Side chains at the interface of a minibinder and LktB

The binder covers a mixed surface on the leukotoxin translocation ATP-binding protein LktB, where helices, strands and loops present aromatic, aliphatic and charged side chains. It is a helical minibinder of 80 residues. All structures here are computed, and each outcome comes from assessing a predicted interface, not from a measurement.

Target sequence: MSMKFIKEQPIIELSNIVVQFASRDGTLFNPKKFTAVNDVSLAIHAGETVGLVGQSGCGKSTLASVMIGLQKPTSGTVKFNGLEMKYGSAEARKYFGSQVSVIFQDPATALNPRMRVLDILKDPMDIHNILQPQEREKRVYDLLSRVGLPRSAALVEPTRLSGGQKQRVAIARALALNPKLIVADEPTSALDVSVRAQVLNLLADLKKELNLAMVFISHDLQTVHQVSDRIVVMNGGKIVEMGDASDVFERPTQEYTRTLIEAAPSLL

Starting binder: GQKEKLKLLEEMRGFLLKFIDQSVALIEKMFDYFIEEIEKKGGKLTNKDLNYFSYEIYLAVSFIKRSFMDIKDYYVRKIQ

Co-folded model of the target and the binder:
Amino acid sequence: MSMKFIKEQPIIELSNIVVQFASRDGTLFNPKKFTAVNDVSLAIHAGETVGLVGQSGCGKSTLASVMIGLQKPTSGTVKFNGLEMKYGSAEARKYFGSQVSVIFQDPATALNPRMRVLDILKDPMDIHNILQPQEREKRVYDLLSRVGLPRSAALVEPTRLSGGQKQRVAIARALALNPKLIVADEPTSALDVSVRAQVLNLLADLKKELNLAMVFISHDLQTVHQVSDRIVVMNGGKIVEMGDASDVFERPTQEYTRTLIEAAPSLL
Amino acid sequence: GQKEKLKLLEEMRGFLLKFIDQSVALIEKMFDYFIEEIEKKGGKLTNKDLNYFSYEIYLAVSFIKRSFMDIKDYYVRKIQ
Repeated sequence: MSMKFIKEQPIIELSNIVVQFASRDGTLFNPKKFTAVNDVSLAIHAGETVGLVGQSGCGKSTLASVMIGLQKPTSGTVKFNGLEMKYGSAEARKYFGSQVSVIFQDPATALNPRMRVLDILKDPMDIHNILQPQEREKRVYDLLSRVGLPRSAALVEPTRLSGGQKQRVAIARALALNPKLIVADEPTSALDVSVRAQVLNLLADLKKELNLAMVFISHDLQTVHQVSDRIVVMNGGKIVEMGDASDVFERPTQEYTRTLIEAAPSLL
Repeated sequence: GQKEKLKLLEEMRGFLLKFIDQSVALIEKMFDYFIEEIEKKGGKLTNKDLNYFSYEIYLAVSFIKRSFMDIKDYYVRKIQ
């Protein structure tokens, strides 16, 4: 008997998402609009990494802001774990903030430089009442271990850390609440090449260990191919190609995708 | 020619300025929601509350910056 129980509502499901911005220069009878996201449908399941690629200006970041609840779509629906995402209440924002975590390319501005790493990693748990207060410090050390940092890292402020170490702390913070979805937005683009590989391997290991749904946003198709189960190619606010990562990378059906592959420098 | 390129530059200005207006509105809403949450708790603002809100602002500003750059880059490519 085949395994027909997918689990099988997606962690996040985007249906016919449109995001438009008006122009100040438009008129009532001749409105000007910029369509950042144009009828995008996409579902992501637990344990799955979806790579989201395209040139700058293709709509990737706007789509990501919809996924994390910061940008209400002009039309379409977002369901998170089977529930329609609500906008405009503090309770809804706090709930989805506990379930969806973000990793950005520049961790230095994400980490309060006046706090020890111990306190940076404890704060999400304190705010959301995760674990007994006396157990939260133990979880901080467990999180540091998961991201390959020594226990002594807990005792320093972020200014004492390398860029790669700061990114590992940012990843640990993103894991503190046991999220169901991680949106990783160009998470290695500010790092040295050798450090990039270490962080990519860390994200891949954490995804497997914790059965995470992950969206990996990058302009670098080589990197996305390395870490993703599926690749989604965006152009002009639309998905123009999507499929298994190997198929999209090795056998692209769209000239746009082929151009992106050819423009990316080989890591090997 | 050059007149079409200048027209596109004017379009970019209009969209970027409107995007800034919307970004200000988002930040205003975030402050209103945060203040409302604190008032529901009896009005006591703690350092933990401030650190949480500071991170939420960082997330919003990070996505605002990227979306702004997306609009800018779209037009720069179209003009080139």

Each mutant is made from the best design so far, called the parent, and is compared with it. Edits always refer to binder residues.

The first mutant, E56→D/D70→Q on helix 2, leaves predicted binding unchanged. D56 forms a salt bridge with target R93, and Q70 rests against target G57. The starting design cannot be placed reliably on the target, so there are no earlier contacts for comparison.

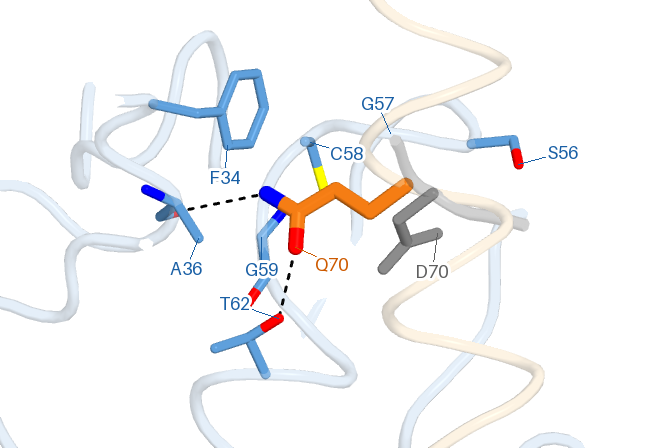
D70→Q near target S56, G57 and T62, with the old side chain gray, the new one orange and target residues blue. Each close-up shows one of several predicted models, with close polar atoms joined by dashes; the text follows the consensus of the predictions, so the two can differ.

With L59→R, predicted binding is again unchanged. A hydrophobic side chain on helix 2 becomes a long, positively charged one, but neither design has a dependable position on the target. The comparison therefore says little about what this site prefers.

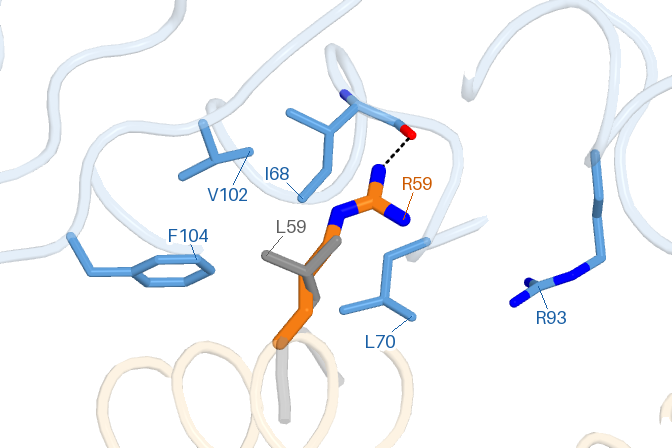
L59→R with target I68, L70, V102 and F104.

L17→W/R77→T makes no appreciable difference to predicted binding. On helix 1, W17 lies against target R24, while T77 on helix 2 finds no consistent partner. An aromatic ring can pair well with arginine, but the contact brings no net benefit in this mutant.

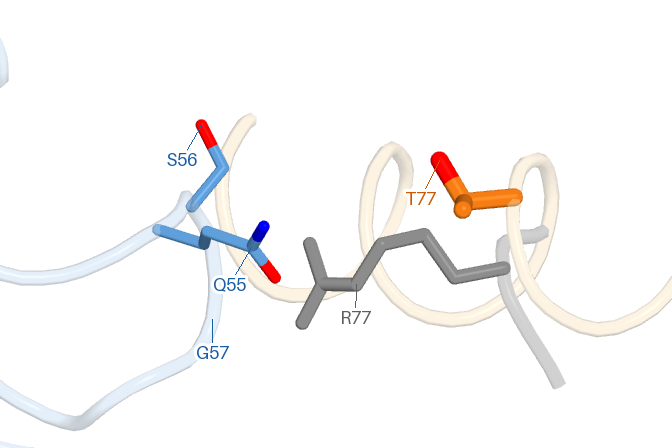
R77→T beside target Q55, S56 and G57.

K18→G greatly improves predicted binding and gives the new parent. The binder now has a defined placement, with G18 on helix 1 just grazing target A22 and R24. Glycine has no side chain to offer, so the gain probably comes from what is removed: lysine may crowd this stretch of the target and repel its R24. Glycine usually costs helix stability, but that can be worth paying where two chains pass closely.

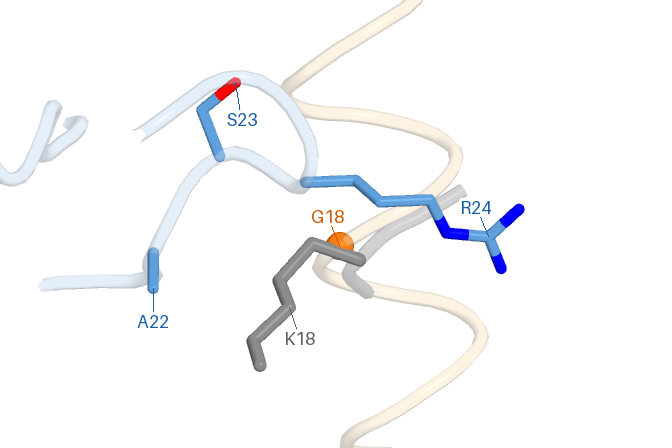
K18→G facing target A22, S23 and R24.

For Y33→D/S62→Y, predicted binding is improved, and both edits are carried forward. On helix 1, Y33 lies along target G88, S89 and A90 and hydrogen-bonds to the G88 backbone. D33 keeps only the A90 contact from that set and adds a salt bridge to target R93. On helix 2, S62 touches target F104. The longer Y62 does too, but also hydrogen-bonds to target D185 and the backbone of target Q105, so its ring serves a nonpolar surface while it reaches polar groups.

Other contacts shift as well. Binder Y55 meets target F104, binder R66 pairs with target E186, and binder S67 hydrogen-bonds to target T62. Meanwhile binder E37 leaves target A90, and binder F63 leaves target A64 and F104. Either edit could account for the gain, and their shares cannot be separated.

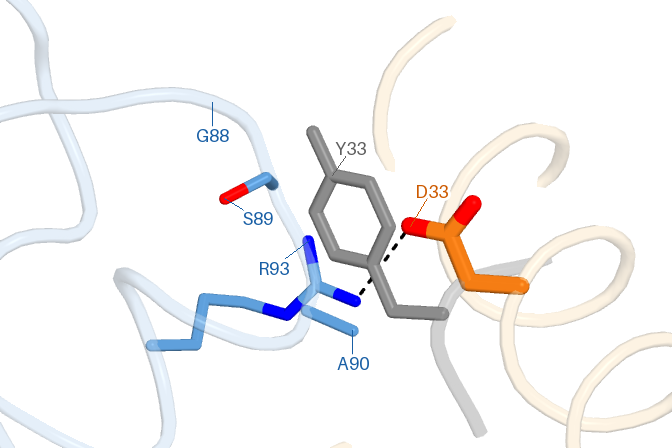
Y33→D with target G88, S89, A90 and R93.

Predicted binding holds steady with D21→E. Both acids form a salt bridge from helix 1 to target R24, whose flexible side chain can presumably accommodate either length.

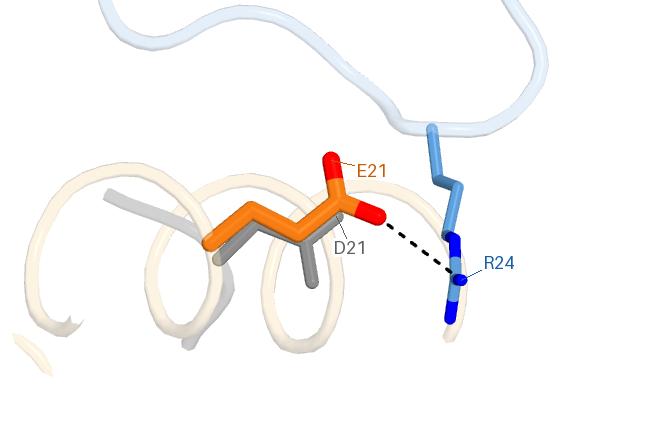
D21→E next to target R24.

R66→K, on helix 2, also leaves predicted binding unchanged. Arginine hydrogen-bonds to target Q105 and forms salt bridges with target D185 and E186. Lysine keeps the Q105 and D185 interactions, loses E186 and touches target S61. Either positive side chain seems adequate beside these acids, and the parent retains arginine.

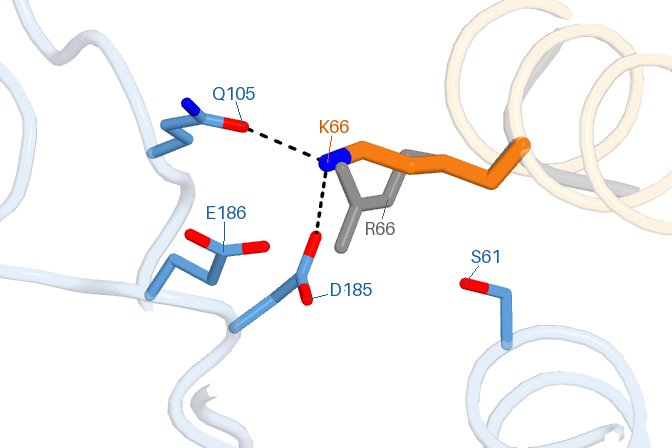
R66→K among target S61, Q105, D185 and E186.

The Y52→N mutant is level with the parent in predicted binding. Tyrosine and the smaller asparagine both rest on target I127, which suggests that this helix 2 contact does not depend on an aromatic ring.

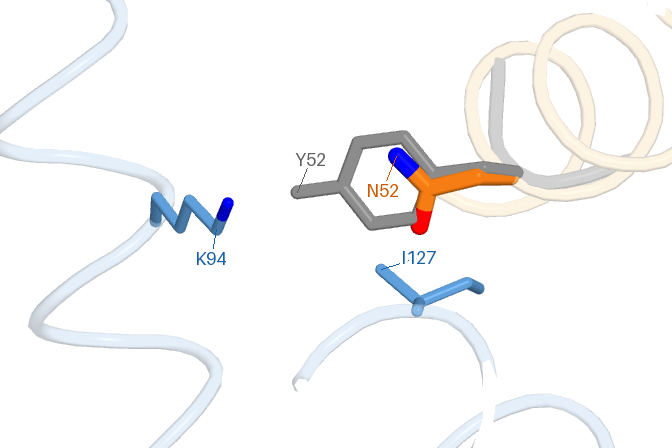
Y52→N near target K94 and I127.

After F15→E/Y75→N, predicted binding is about the same. F15 on helix 1 spreads across target A22, S23, K32, K33 and F34, whereas E15 touches only F34. On helix 2, N75 gives up the tyrosine's contact with target F34, and binder Y74 loses it too. Binder S67 no longer bonds to target T62, although binder F63 regains target A64. The contacts do not explain why so much lost packing costs so little.

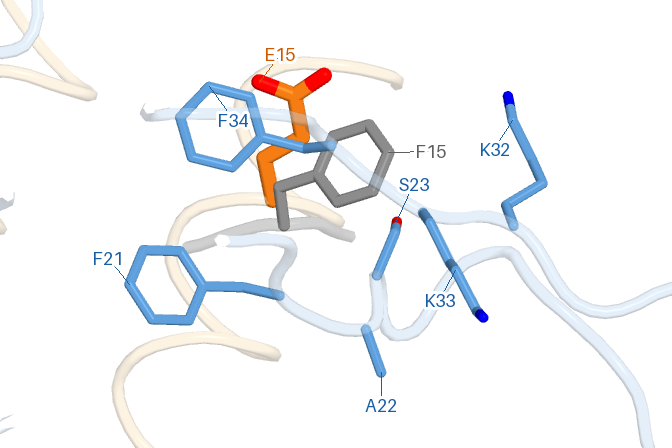
F15→E with target A22, S23, K32, K33 and F34.

F15→Y has no clear effect on predicted binding. Tyrosine preserves the phenylalanine's contacts and adds a hydrogen bond to the backbone of target K33. Such a bond may simply replace one made with water, giving little net gain.

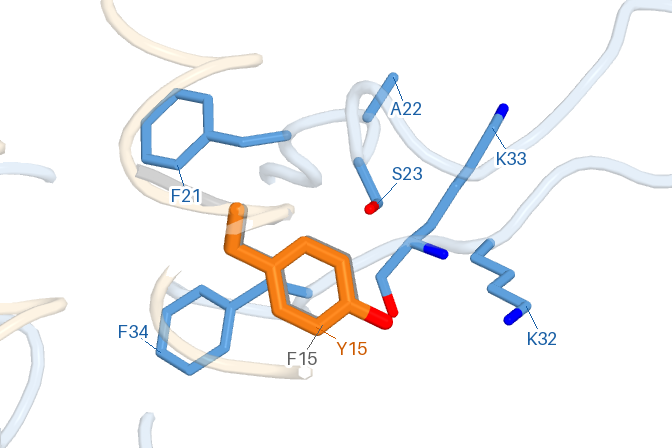
F15→Y alongside target A22, S23, K32, K33 and F34.

G18→Y/D73→Y reduces predicted binding. Y18 presses on target A22 and S23, which glycine only brushes, and nearby binder Q22 loses its contact with target F21 and its hydrogen bond to target Q71. On helix 2, Y73 still touches target S56 but lacks the aspartate's hydrogen bond, while binder D70 gains one to the backbone of target T62. A bulky residue at binder position 18 may displace helix 1, though the edit at 73 could also be responsible.

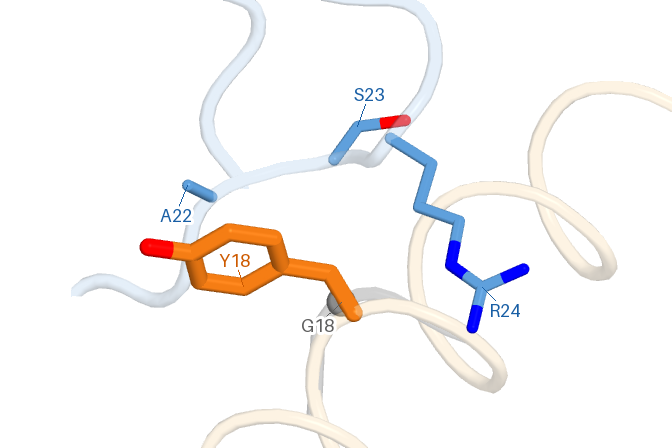
G18→Y facing target A22, S23 and R24.

With R66→K/S67→I, predicted binding is improved, and this mutant becomes the parent. K66 maintains the arginine's interactions with target Q105, D185 and E186. Next to it on helix 2, I67 trades the serine's hydrogen bond to target T62 for packing against target F21, S61 and T62. Binder F63 also picks up target A64, and binder D70 hydrogen-bonds to target S56 and S61.

Because R66→K alone is neutral on the same parent, the isoleucine is the likely source of the gain, alone or in concert with the lysine. Its branched hydrocarbon plausibly fills space beside the ring of target F21 that serine leaves open.

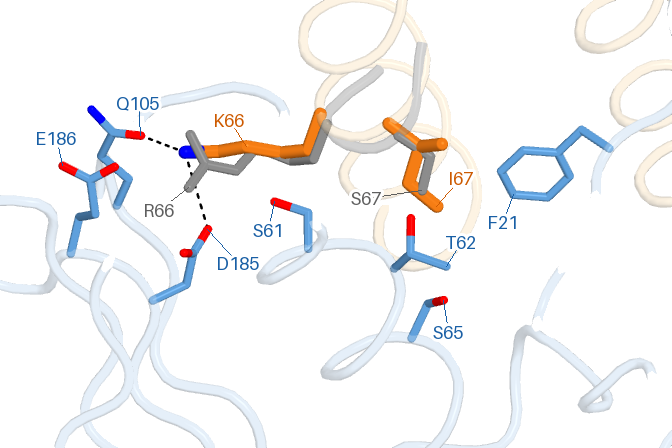
R66→K/S67→I with target F21, S61, T62, Q105, D185 and E186.

D70→S leaves predicted binding where it is. Aspartate on helix 2 hydrogen-bonds to target S56, S61 and the G57 backbone, whereas serine only skims G57. Elsewhere, binder N51 gains contact with target M115. The lost bonds may do little more than repay the cost of stripping water from a carboxylate.

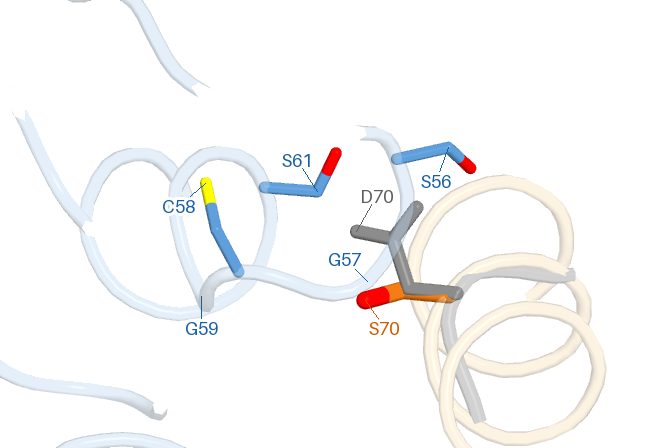
D70→S beside target S56, G57 and S61.

Predicted binding is reduced by G18→D/K29→S, both on helix 1. D18 sits against target A22 and S23. Binder position 29 exchanges a faint contact with target G88 for one with target R93, which binder M30 now also touches. Since residue 29 hardly engages the target, crowding at 18 is the likelier cause, though it is not isolated. Designs with lysine, tyrosine or aspartate there all trail their glycine counterparts, which points to size more than charge.

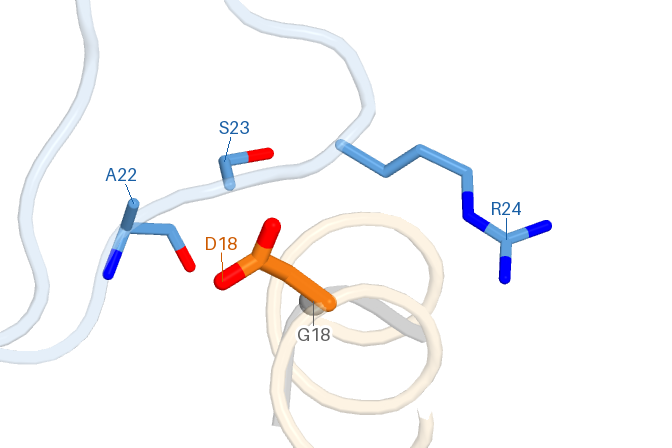
G18→D facing target A22, S23 and R24.

L59→I is neutral for predicted binding. Leucine on helix 2 reaches target I68, L70, V102 and F104, while isoleucine retains only F104. Binder K66 loses its salt bridge to target E186, and binder N51 meets target M115. Keeping a hydrophobic side chain over this patch may matter more than its exact shape.

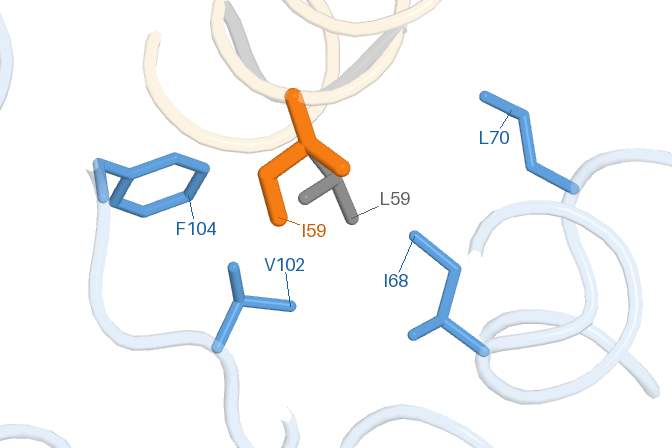
L59→I with target I68, L70, V102 and F104.

For I71→M, predicted binding is unchanged. Both side chains extend from helix 2 to target F21 and F34, and these rings appear to accept either nonpolar partner.

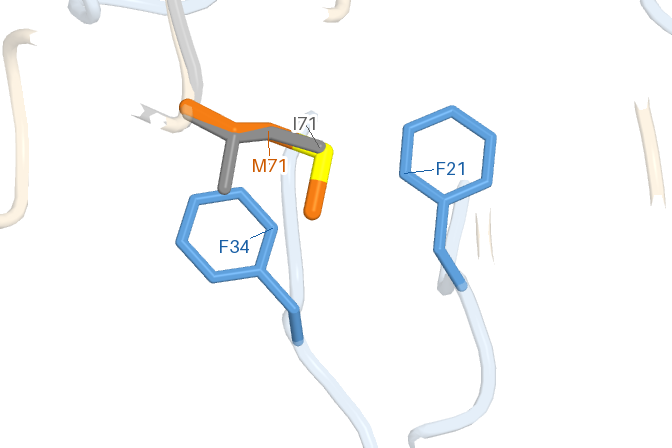
I71→M near target F21 and F34.

Y58→A produces no evident change in predicted binding. Tyrosine on helix 2 covers target F104, T109 and A110 and hydrogen-bonds to T109, which alanine scarcely reaches. Neighbouring rings may compensate, since binder Y55 now contacts target A110 and binder Y62 contacts target T109.

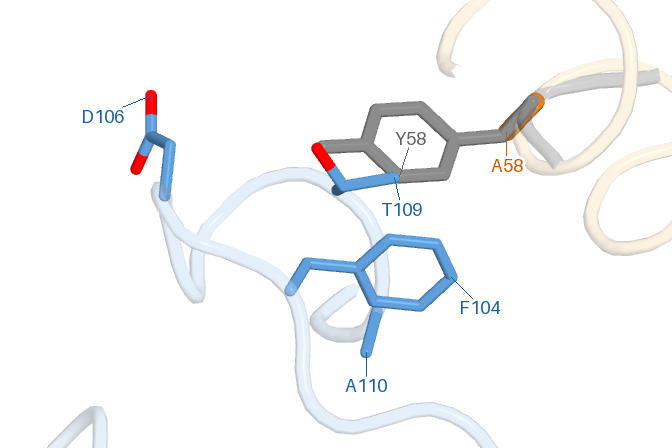
Y58→A with target F104, T109 and A110.

The best design overall carries K18→G/Y33→D/S62→Y/R66→K/S67→I. Its predicted binding is greatly improved over the start, and its interface is modelled with confidence.

Final binder: GQKEKLKLLEEMRGFLLGFIDQSVALIEKMFDDFIEEIEKKGGKLTNKDLNYFSYEIYLAVYFIKKIFMDIKDYYVRKIQ

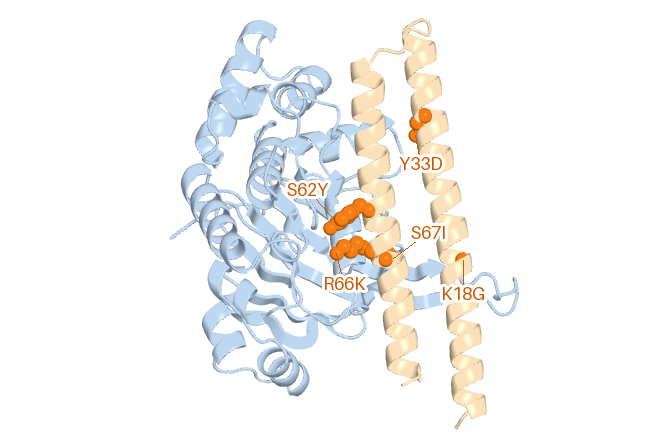
The final complex, with the target pale blue, the binder pale orange and side chains that differ from the start as orange spheres.

The predictions favor, above all, glycine at binder position 18, where helix 1 passes target A22, S23 and R24. Along helix 2 they favor a hydrophobic face: binder L59 and F63 cover the patch around target I68, L70 and V102, while binder I67 and I71 meet target F21. Within that face, the evidence is clearest for isoleucine over serine at 67.

Around this core, the predictions favor an acid at binder position 33 facing target R93, together with a tyrosine at 62 spanning target F104 and D185, a combination supported only as a pair. Either lysine or arginine at binder position 66 suits target D185, and either acid at 21 suits target R24. Binder positions 15, 52, 58, 70 and 75 tolerate the smaller side chains tried, so a visible contact need not be an essential one. The main thing to avoid is added bulk at binder position 18, whether positive, negative or aromatic.